Designing a Minibinder for an Alicyclobacillus Thioesterase Domain

How does a small helical protein grip a surface of strands and loops where greasy side chains lie among amides and charges? Covering the nonpolar groups is rewarding, but every polar group buried along the way gives up its water and needs a new partner. That is the problem posed by this site on a thioesterase domain-containing protein from Alicyclobacillus.

The target sequence is MRFILQPLDQFLGFQYQRLSSARVLILLQLKPIHFNSVGVVHGGIISTMVDVAMSNLVEADENGVQRAVTTDLHTTFVTGATGEMLAAEASIVKQGRRLMYAECEVRNDQDQLVARSVGTFFMKQTE

The starting binder, 63 residues in three helices, is QEAILKKMKKKYKDELKELKKKAKKNGLDPEESVENTFIIYVQNGGNERMFEKKLKIILKRLN

A model of the two together, with the target as the first chain:
């Protein structure tokens, strides 16, 4: 299943792996640029990471263009993220014809839960 | 890059065999799953410590 191709992912350092047809894993090696002024991973990085993870639950087209677009994203930041790596696991909660409901959990390399997210995605109609 | 891939396949033979098995069990193409781990290794600049950490997480989450 094809991943979405976008420059932001490469710039931030996101790496992709599929876990099933309904589960995606995004991995991030943490670098100084990812941290905020209080010394934990920037909430915007985590929010981008969960959006990328859940968006990749839907296979990209042949040009790497996403077929689902985010309409709603709610992230709860459980604990300030530290460590060497984050892993975001996204799962399909419900796949409709026009809407997909997804969830995502973000954990660090010590398996600590850093964030939880839910999102709603609009399915672009294919011909 | 072919020499790196061959060296990795030898060093991580058991882990990659387990990856293929779990990928197939989860309805994935096992060779595509291995190719994705090779892409991860290259993107890490050949950093084996970080690659091993990522591979362990992948194997754990695949079940």
């Amino acid at each position: 299943m094809r991943f979405i191709l976008q420059p932001l992912d490469q710039f931030l350092g996101f790496q992709y792996q599929r876990l099933s047809s309904a589960r995606v894993l995004i991995l991030l090696q943490l670098k100084p640029i990812h941290f905020n002024s209080v010394g934990v991973v920037h909430g915007g990085i985590i929010s981008t990471m969960v959006d990328v993870a859940m968006s990749n639950l839907v296979e990209a087209d042949e040009n790497g263009v996403q077929r689902a677009v985010t309409t709603d994203l709610h992230t709860t930041f459980v604990t300030g993220a530290t460590g060497e790596m984050l892993a975001a696991e996204a799962s399909i909660v419900k796949q409709g014809r026009r809407l997909m409901y997804a969830e995502c959990e973000v954990r660090n390399d010590q398996d600590q839960l850093v964030a939880r997210s839910v999102g709603t995605f609009f399915m672009k109609q294919t011909e | 890059q072919e020499a790196i891939l061959k060296k990795m396949k030898k060093k991580y033979k058991d882990e990659l065999k387990e990856l293929k098995k779990k990928a197939k069990k989860n309805g994935l193409d096992p060779e595509e799953s291995v190719e994705n781990t090779f892409i991860i290794y290259v993107q890490n600049g050949g950093n084996e410590r970080m690659f091993e950490k990522k591979l362990k997480i992948i194997l754990k989450r695949l079940n």

All the complexes here are computer models, and every outcome is predicted from them rather than measured. Each trial makes substitutions in the working design, the best binder so far, and they carry forward only if they improve on it.

Does K54->V make the starting design a worse binder? No, it is predicted to bind better. The lysine on helix 3 hydrogen-bonds to target Q15 and lies against target L27 and M85. Valine gives up the bond but keeps the nonpolar contacts, which suggests that a compact hydrocarbon suits this spot better than a long, charged chain. V54 enters the working design.

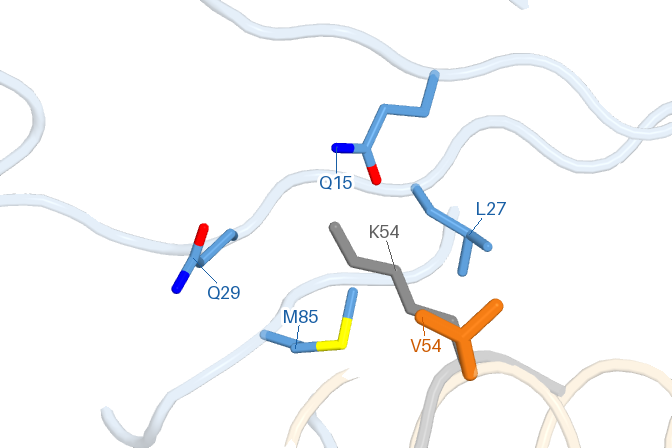
K54->V beside target Q15, L27, Q29 and M85, with the old side chain gray, the new one orange and target residues blue. Each close-up shows one of several predicted models, with close polar atoms joined by dashes; the text follows the consensus of the predictions, so the two can differ.

Is Q43->H/N44->T/R49->Y/K53->Y an upgrade? No, it is a predicted downgrade. Histidine gains a hydrogen bond to target Q15 while threonine loses one. On helix 3, the tyrosines forfeit the salt bridges from R49 to target E84 and from K53 to target E84 and D109. Leaving those acids without countercharges is a plausible cost, though the four substitutions cannot be separated.

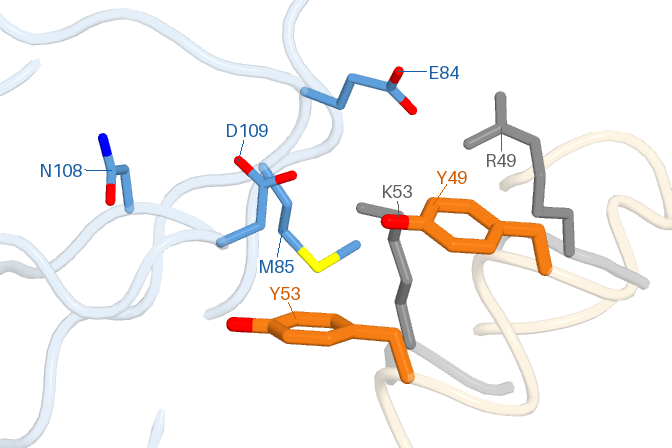
K53->Y and R49->Y near target E84, M85 and D109.

Would L28->Q/S33->L/I40->L/N44->S be worth keeping? No, modelled binding declines. Glutamine in the binder's loop still touches target R18, L19 and S20, and the new leucines lie against target Q17 and Q15. Serine, however, loses the hydrogen bond to target Q15 and hardly reaches target Q29. The shorter side chain at 44 and the more polar one at 28 are both suspects.

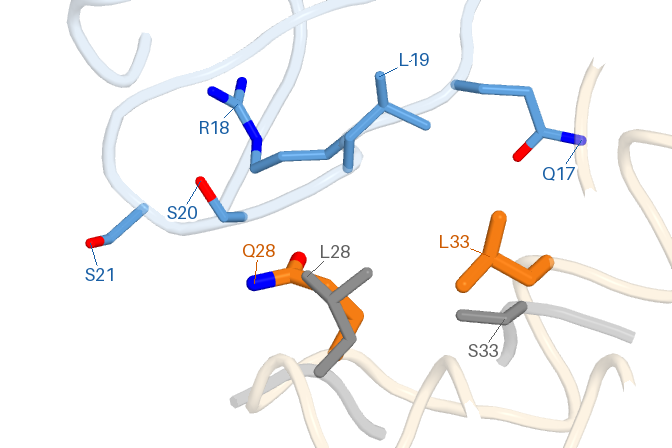
L28->Q and S33->L along target Q17 to S21.

Is the binder worse after L28->N/E32->G/K53->R/L62->A? Yes, it is predicted to be far worse. Asparagine trades leucine's packing against target R18, L19 and S20 for a hydrogen bond to the backbone of that R18, and alanine largely withdraws from target L19. Arginine preserves the salt bridges at 53, so the likelier causes are lost nonpolar cover and a glycine that may loosen helix 2.

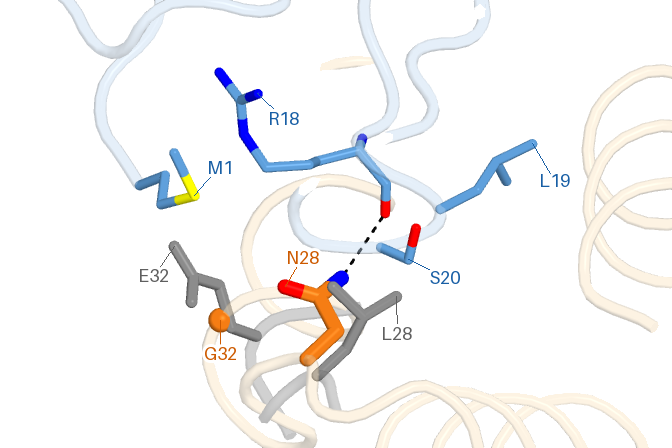
L28->N and E32->G with target M1, R18, L19 and S20.

Does L28->F/E32->R/N36->Q/M50->L count as an upgrade? No, it is a large predicted downgrade. Positions 28 and 50 keep their partners, and position 32 loses only a glancing contact with target M1. The hydrogen bond from 36 shifts from target Q17 to the backbone of target Y16. These modest changes do not explain so large a drop.

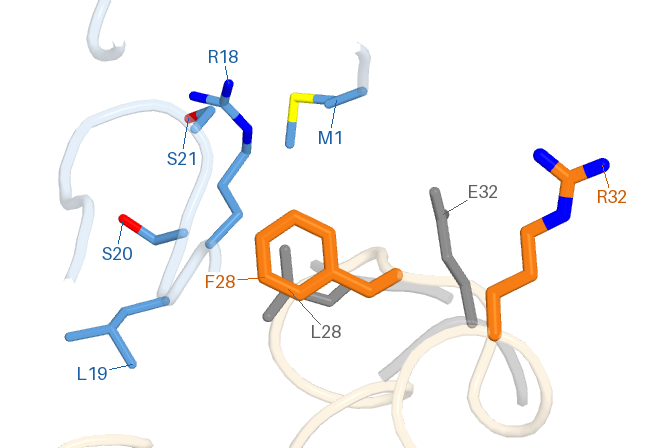
L28->F and E32->R with target M1 and R18 to S21.

Is N44->S/I58->L worth adopting? No, predicted binding falls. Serine again gives up the bond to target Q15. Leucine at 58 still meets target Q17 but loses target L27, and binder R61 loses its salt bridge to target D111. Leucine and isoleucine differ only in branching, so shape may matter here, although the serine could equally be responsible.

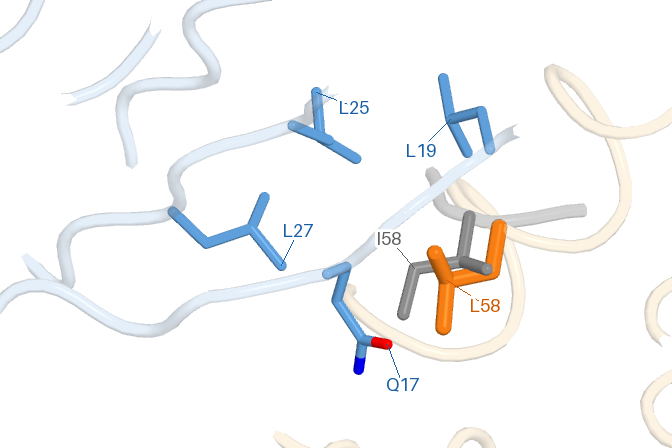
I58->L among target Q17, L19, L25 and L27.

Does I58->F alone leave a worse binder? Yes, far worse in the model. The ring keeps target Q17 and L27 and adds target L25, but binder R61 loses its contacts with target L25 and D111. The ring probably crowds its neighbor. Together with the leucine trial, this suggests a space fitted to isoleucine, where extra reach can cost more than it gains.

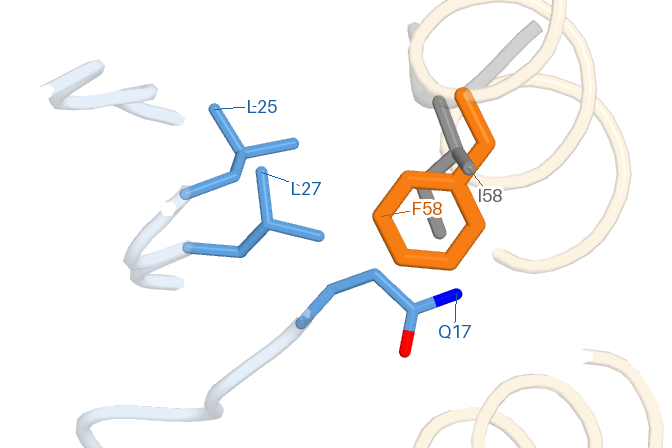
I58->F beside target Q17, L25 and L27.

Is E32->D/N36->R an upgrade? Yes, a predicted upgrade. Aspartate has no lasting contact with the target, where glutamate only brushed M1. Arginine replaces asparagine's hydrogen bond to target Q17 with one to the backbone of target Y16, and lies across target F3 and Q17. A long chain with a bonding tip plausibly suits this mixed surface, though neither substitution is tested alone. Both join the working design.

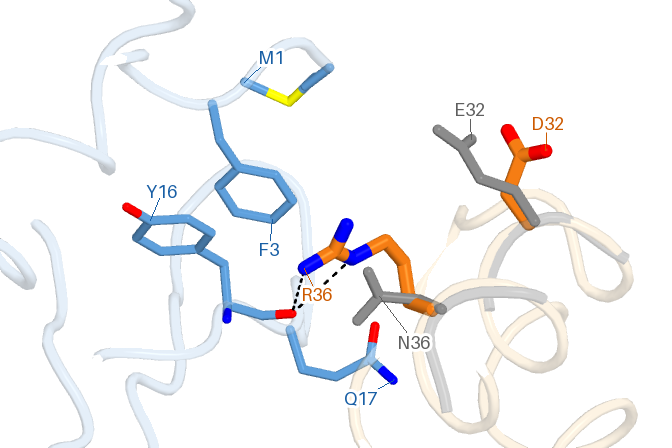
N36->R and E32->D near target M1, F3, Y16 and Q17.

Would L28->I/M50->F earn a place? No, computed binding declines. Isoleucine keeps the loop's partners, and phenylalanine adds the target's own L28 to the contacts with target Q29 and M85. Meanwhile binder N44 loses target Q15 and Q29, and binder V54 loses target M85. A rigid ring may displace neighbors that flexible methionine accommodates.

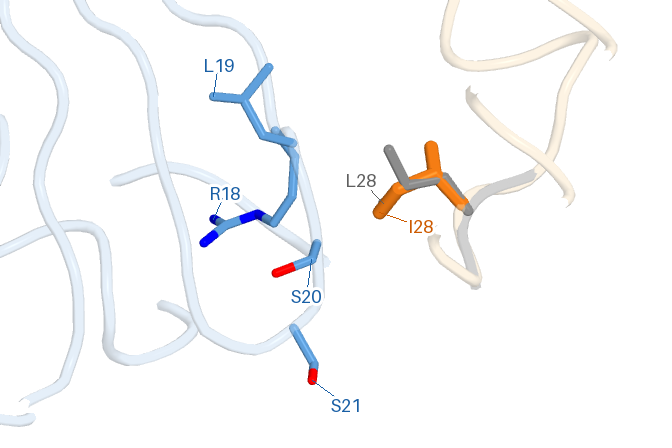
Binder L28->I beside target R18, L19, S20 and S21.

Is binding worse with N26->Q/R49->Q/K53->R/R61->H? Yes, it is predicted to be much worse. Position 26 keeps its hydrogen bond to target R23, and 53 keeps its salt bridges. But glutamine at 49 lets go of target E84, and histidine at 61 offers target E89 a hydrogen bond in place of a salt bridge. Removing positive charge opposite these acids is the likeliest explanation.

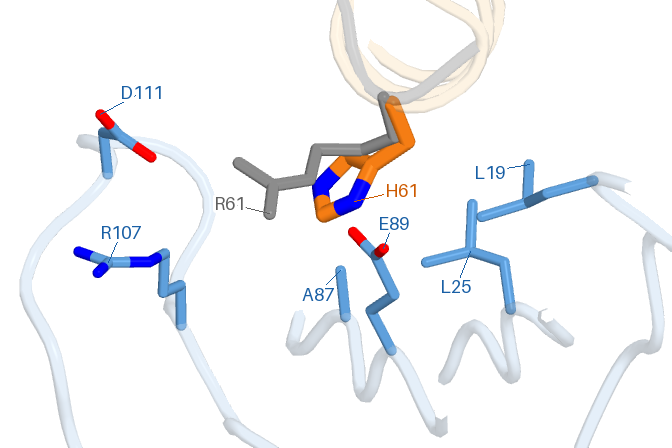
R61->H with target L19, L25, E89, R107 and D111.

Does R49->Y/K53->F upgrade the working design? No, the prediction is a steep downgrade. Tyrosine scarcely reaches target E84, and phenylalanine rests against target M85 and D109. The salt bridges from both positions disappear, as do several hydrogen bonds elsewhere. With only these positions changed, the case is stronger that rings cannot stand in for this pair of positive charges.

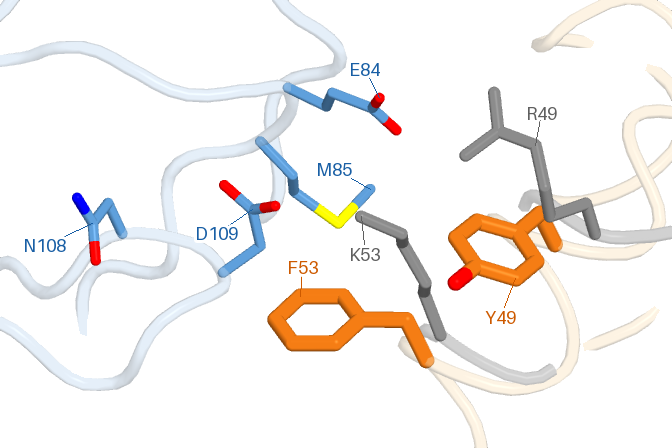
K53->F and R49->Y near target E84, M85 and D109.

Would L28->V/N44->F be worth carrying forward? Not especially, since predicted binding hardly changes. Valine keeps the loop's partners. Phenylalanine gives up the hydrogen bond to target Q15 but spreads over target Q15, L27, L28, Q29 and M85. The wider contact may merely repay the lost bond, or the smaller valine may cancel a gain. The working design stays as it is.

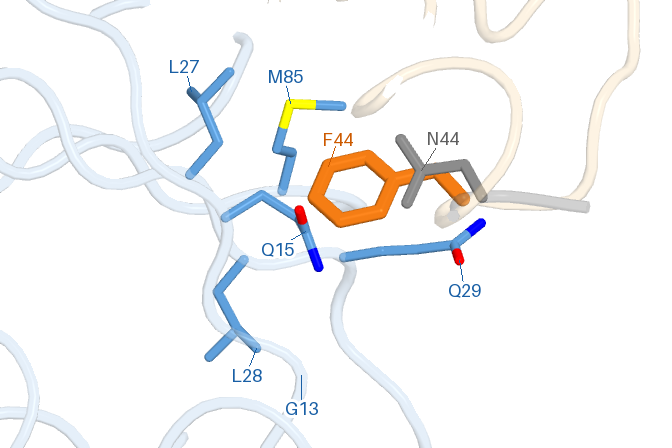
N44->F among target G13, Q15, L27, L28, Q29 and M85.

Does E15->Q make a worse binder? No, it is expected to bind about the same. This binder position on helix 1 has no sustained contact with the target in either form, so its charge seems to matter little.

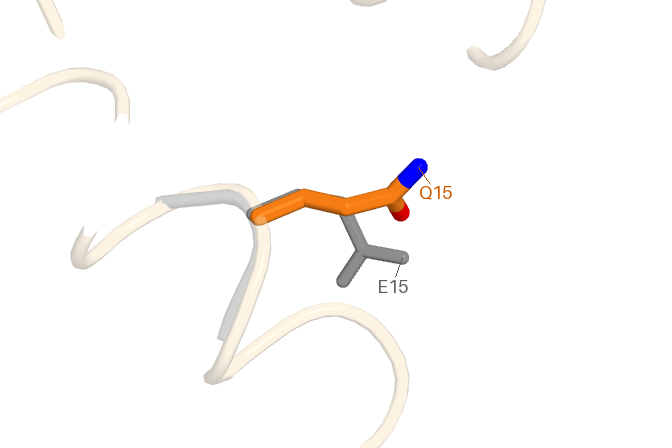
Binder E15->Q, with no target residue near enough to draw.

Is N63->D an upgrade? No, the model calls it a sideways move. The binder's terminal residue only grazes target R23, and the new acid forms no salt bridge with it. Opposite charges apparently need more than loose proximity to help.

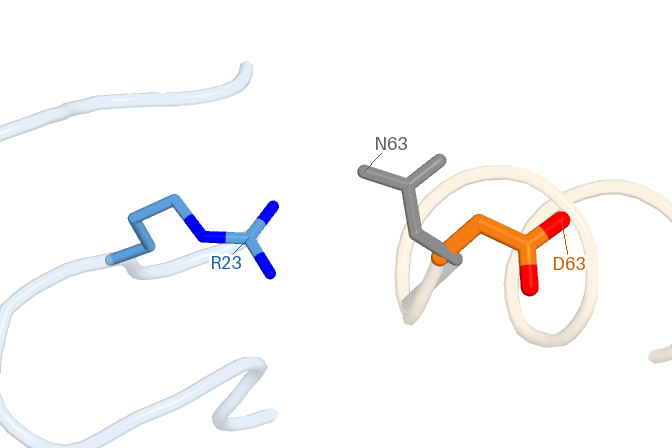
N63->D near target R23.

Should R36->M/R49->Y/K53->E/R61->A be kept? No, predicted binding drops sharply. Methionine touches target Y16 but loses the backbone bond and target F3. Tyrosine hydrogen-bonds to target E84 without a salt bridge, alanine abandons target E89, and glutamate puts a negative charge beside target D109. Lost attraction and new repulsion probably compound each other.

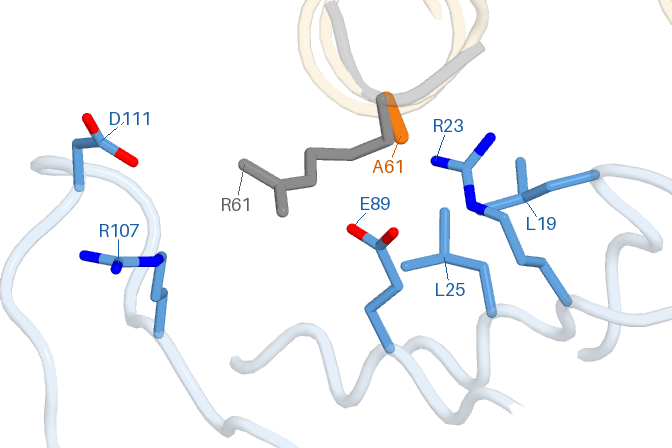
R61->A with target L19, R23, L25, E89, R107 and D111.

Is the binder worse with R36->I alone? Yes, it is predicted to bind worse. Isoleucine stays against target Q17 but loses target F3 and the hydrogen bond to the backbone of target Y16. This single substitution suggests that position 36 benefits from reach and a polar tip.

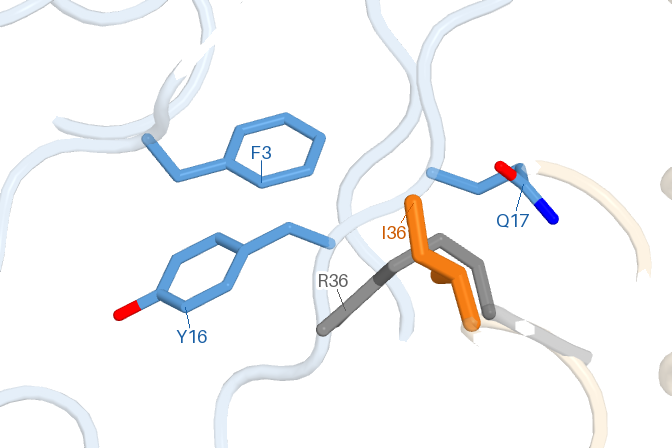
R36->I beside target F3, Y16 and Q17.

Is S33->V/F38->L/Q43->G/N44->F an upgrade? Yes, it is a predicted upgrade. Valine keeps the backbone hydrogen bond to target Q17, position 38 stays out of the interface, and glycine mostly releases target Q15. Phenylalanine at 44 again covers target Q15, L27, L28, Q29 and M85, while binder I40 reaches target L27 and binder R36 bonds to target Q15. The ring is an appealing explanation, but it brought no net gain alongside L28->V, so the credit belongs to the group. All four enter the working design.

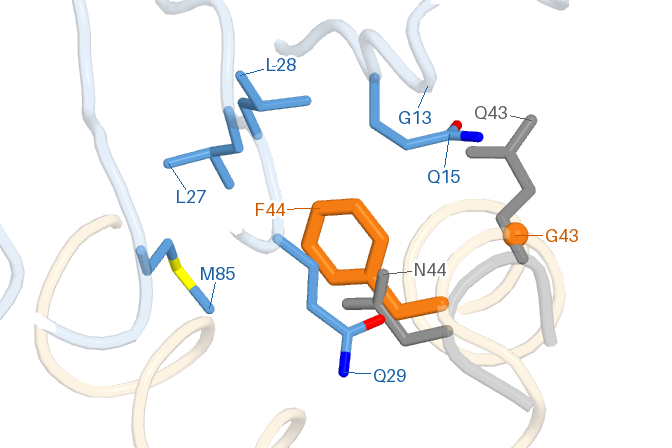
N44->F and Q43->G with target Q15, L27, L28, Q29 and M85.

Would K13->P/E15->Q be worth keeping? Not particularly, as computed binding barely moves. Both binder positions lie on helix 1, with no lasting target contact before or after. Proline can disrupt a helix, so this result should not be read as reassurance about folding.

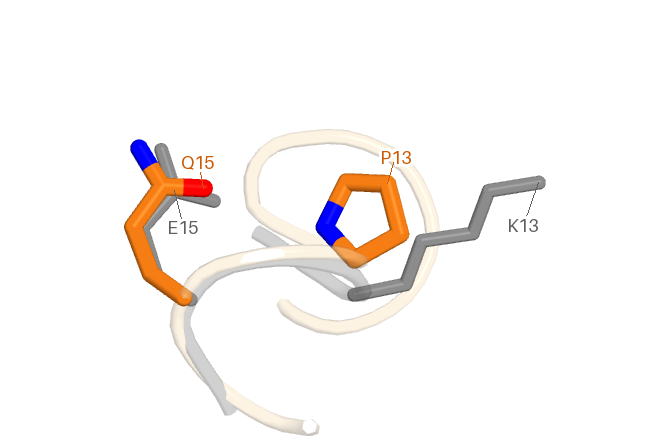
Binder K13->P and E15->Q, with no target residue near enough to draw.

Does K13->P/L19->I/V33->A/R36->Q give a worse binder? No, it is predicted to bind about the same, and is not adopted. Binder positions 13 and 19 stay clear of the target, and alanine keeps the backbone bond to target Q17. Glutamine loses the bonds to target Q15 and Y16, but still touches target F3 and hydrogen-bonds to target Q17 and the backbone of target R18. Another long polar side chain can evidently serve here, although glutamine also appeared in an earlier group that fared badly.

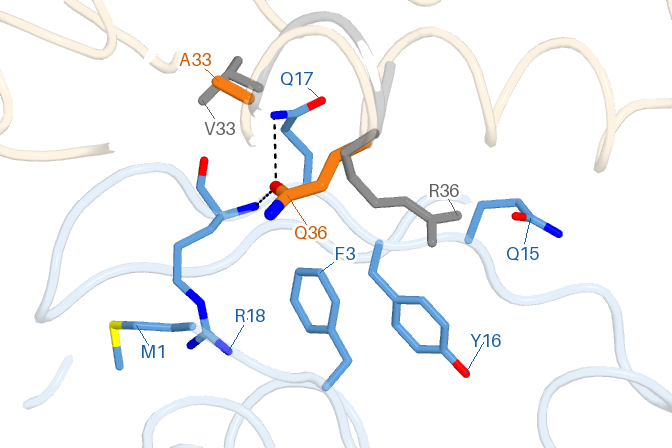
R36->Q and V33->A with target M1, F3 and Q15 to R18.

The best design overall carries E32->D/S33->V/N36->R/F38->L/Q43->G/N44->F/K54->V. It is predicted to bind far better than the start, and its interface is modelled with confidence.

Its sequence is QEAILKKMKKKYKDELKELKKKAKKNGLDPEDVVERTLIIYVGFGGNERMFEKVLKIILKRLN

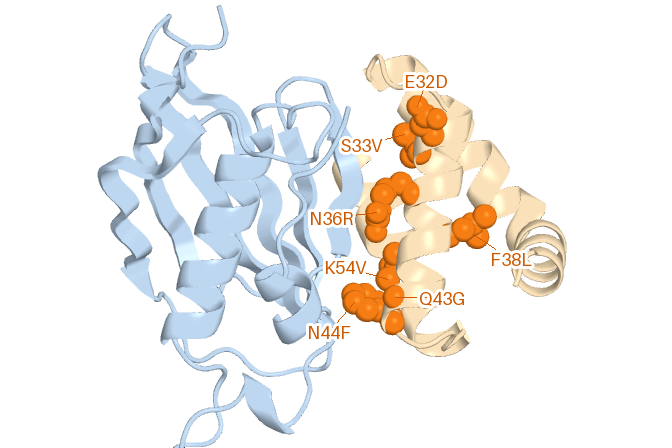
The whole final complex, target pale blue and binder pale orange, with side chains that differ from the start as orange spheres.

So what does this target want? The predictions favor a nonpolar center over target L27 and M85, supplied by binder I40, F44, M50, V54 and I57. The clearest single lessons are valine over lysine at 54 and isoleucine over phenylalanine at 58, while the support for F44 comes only in combination. Binder L28 and L62 cover target L19, and keeping them aliphatic looks safest.

Around that center, the predictions favor a long hydrogen-bonding side chain at binder position 36, able to reach target F3 and the strand around target Q17. They also favor positive charges on helix 3: R49 and K53 opposite target E84 and D109, and R61 opposite target E89 and D111, with K60 alongside though untested. They weigh against replacing those charges with neutral or acidic groups, against a ring at 58 and, on evidence from grouped substitutions, against a ring at 50 or a small polar residue at 44. Changes to the helix 1 positions that lie away from the target make little predicted difference.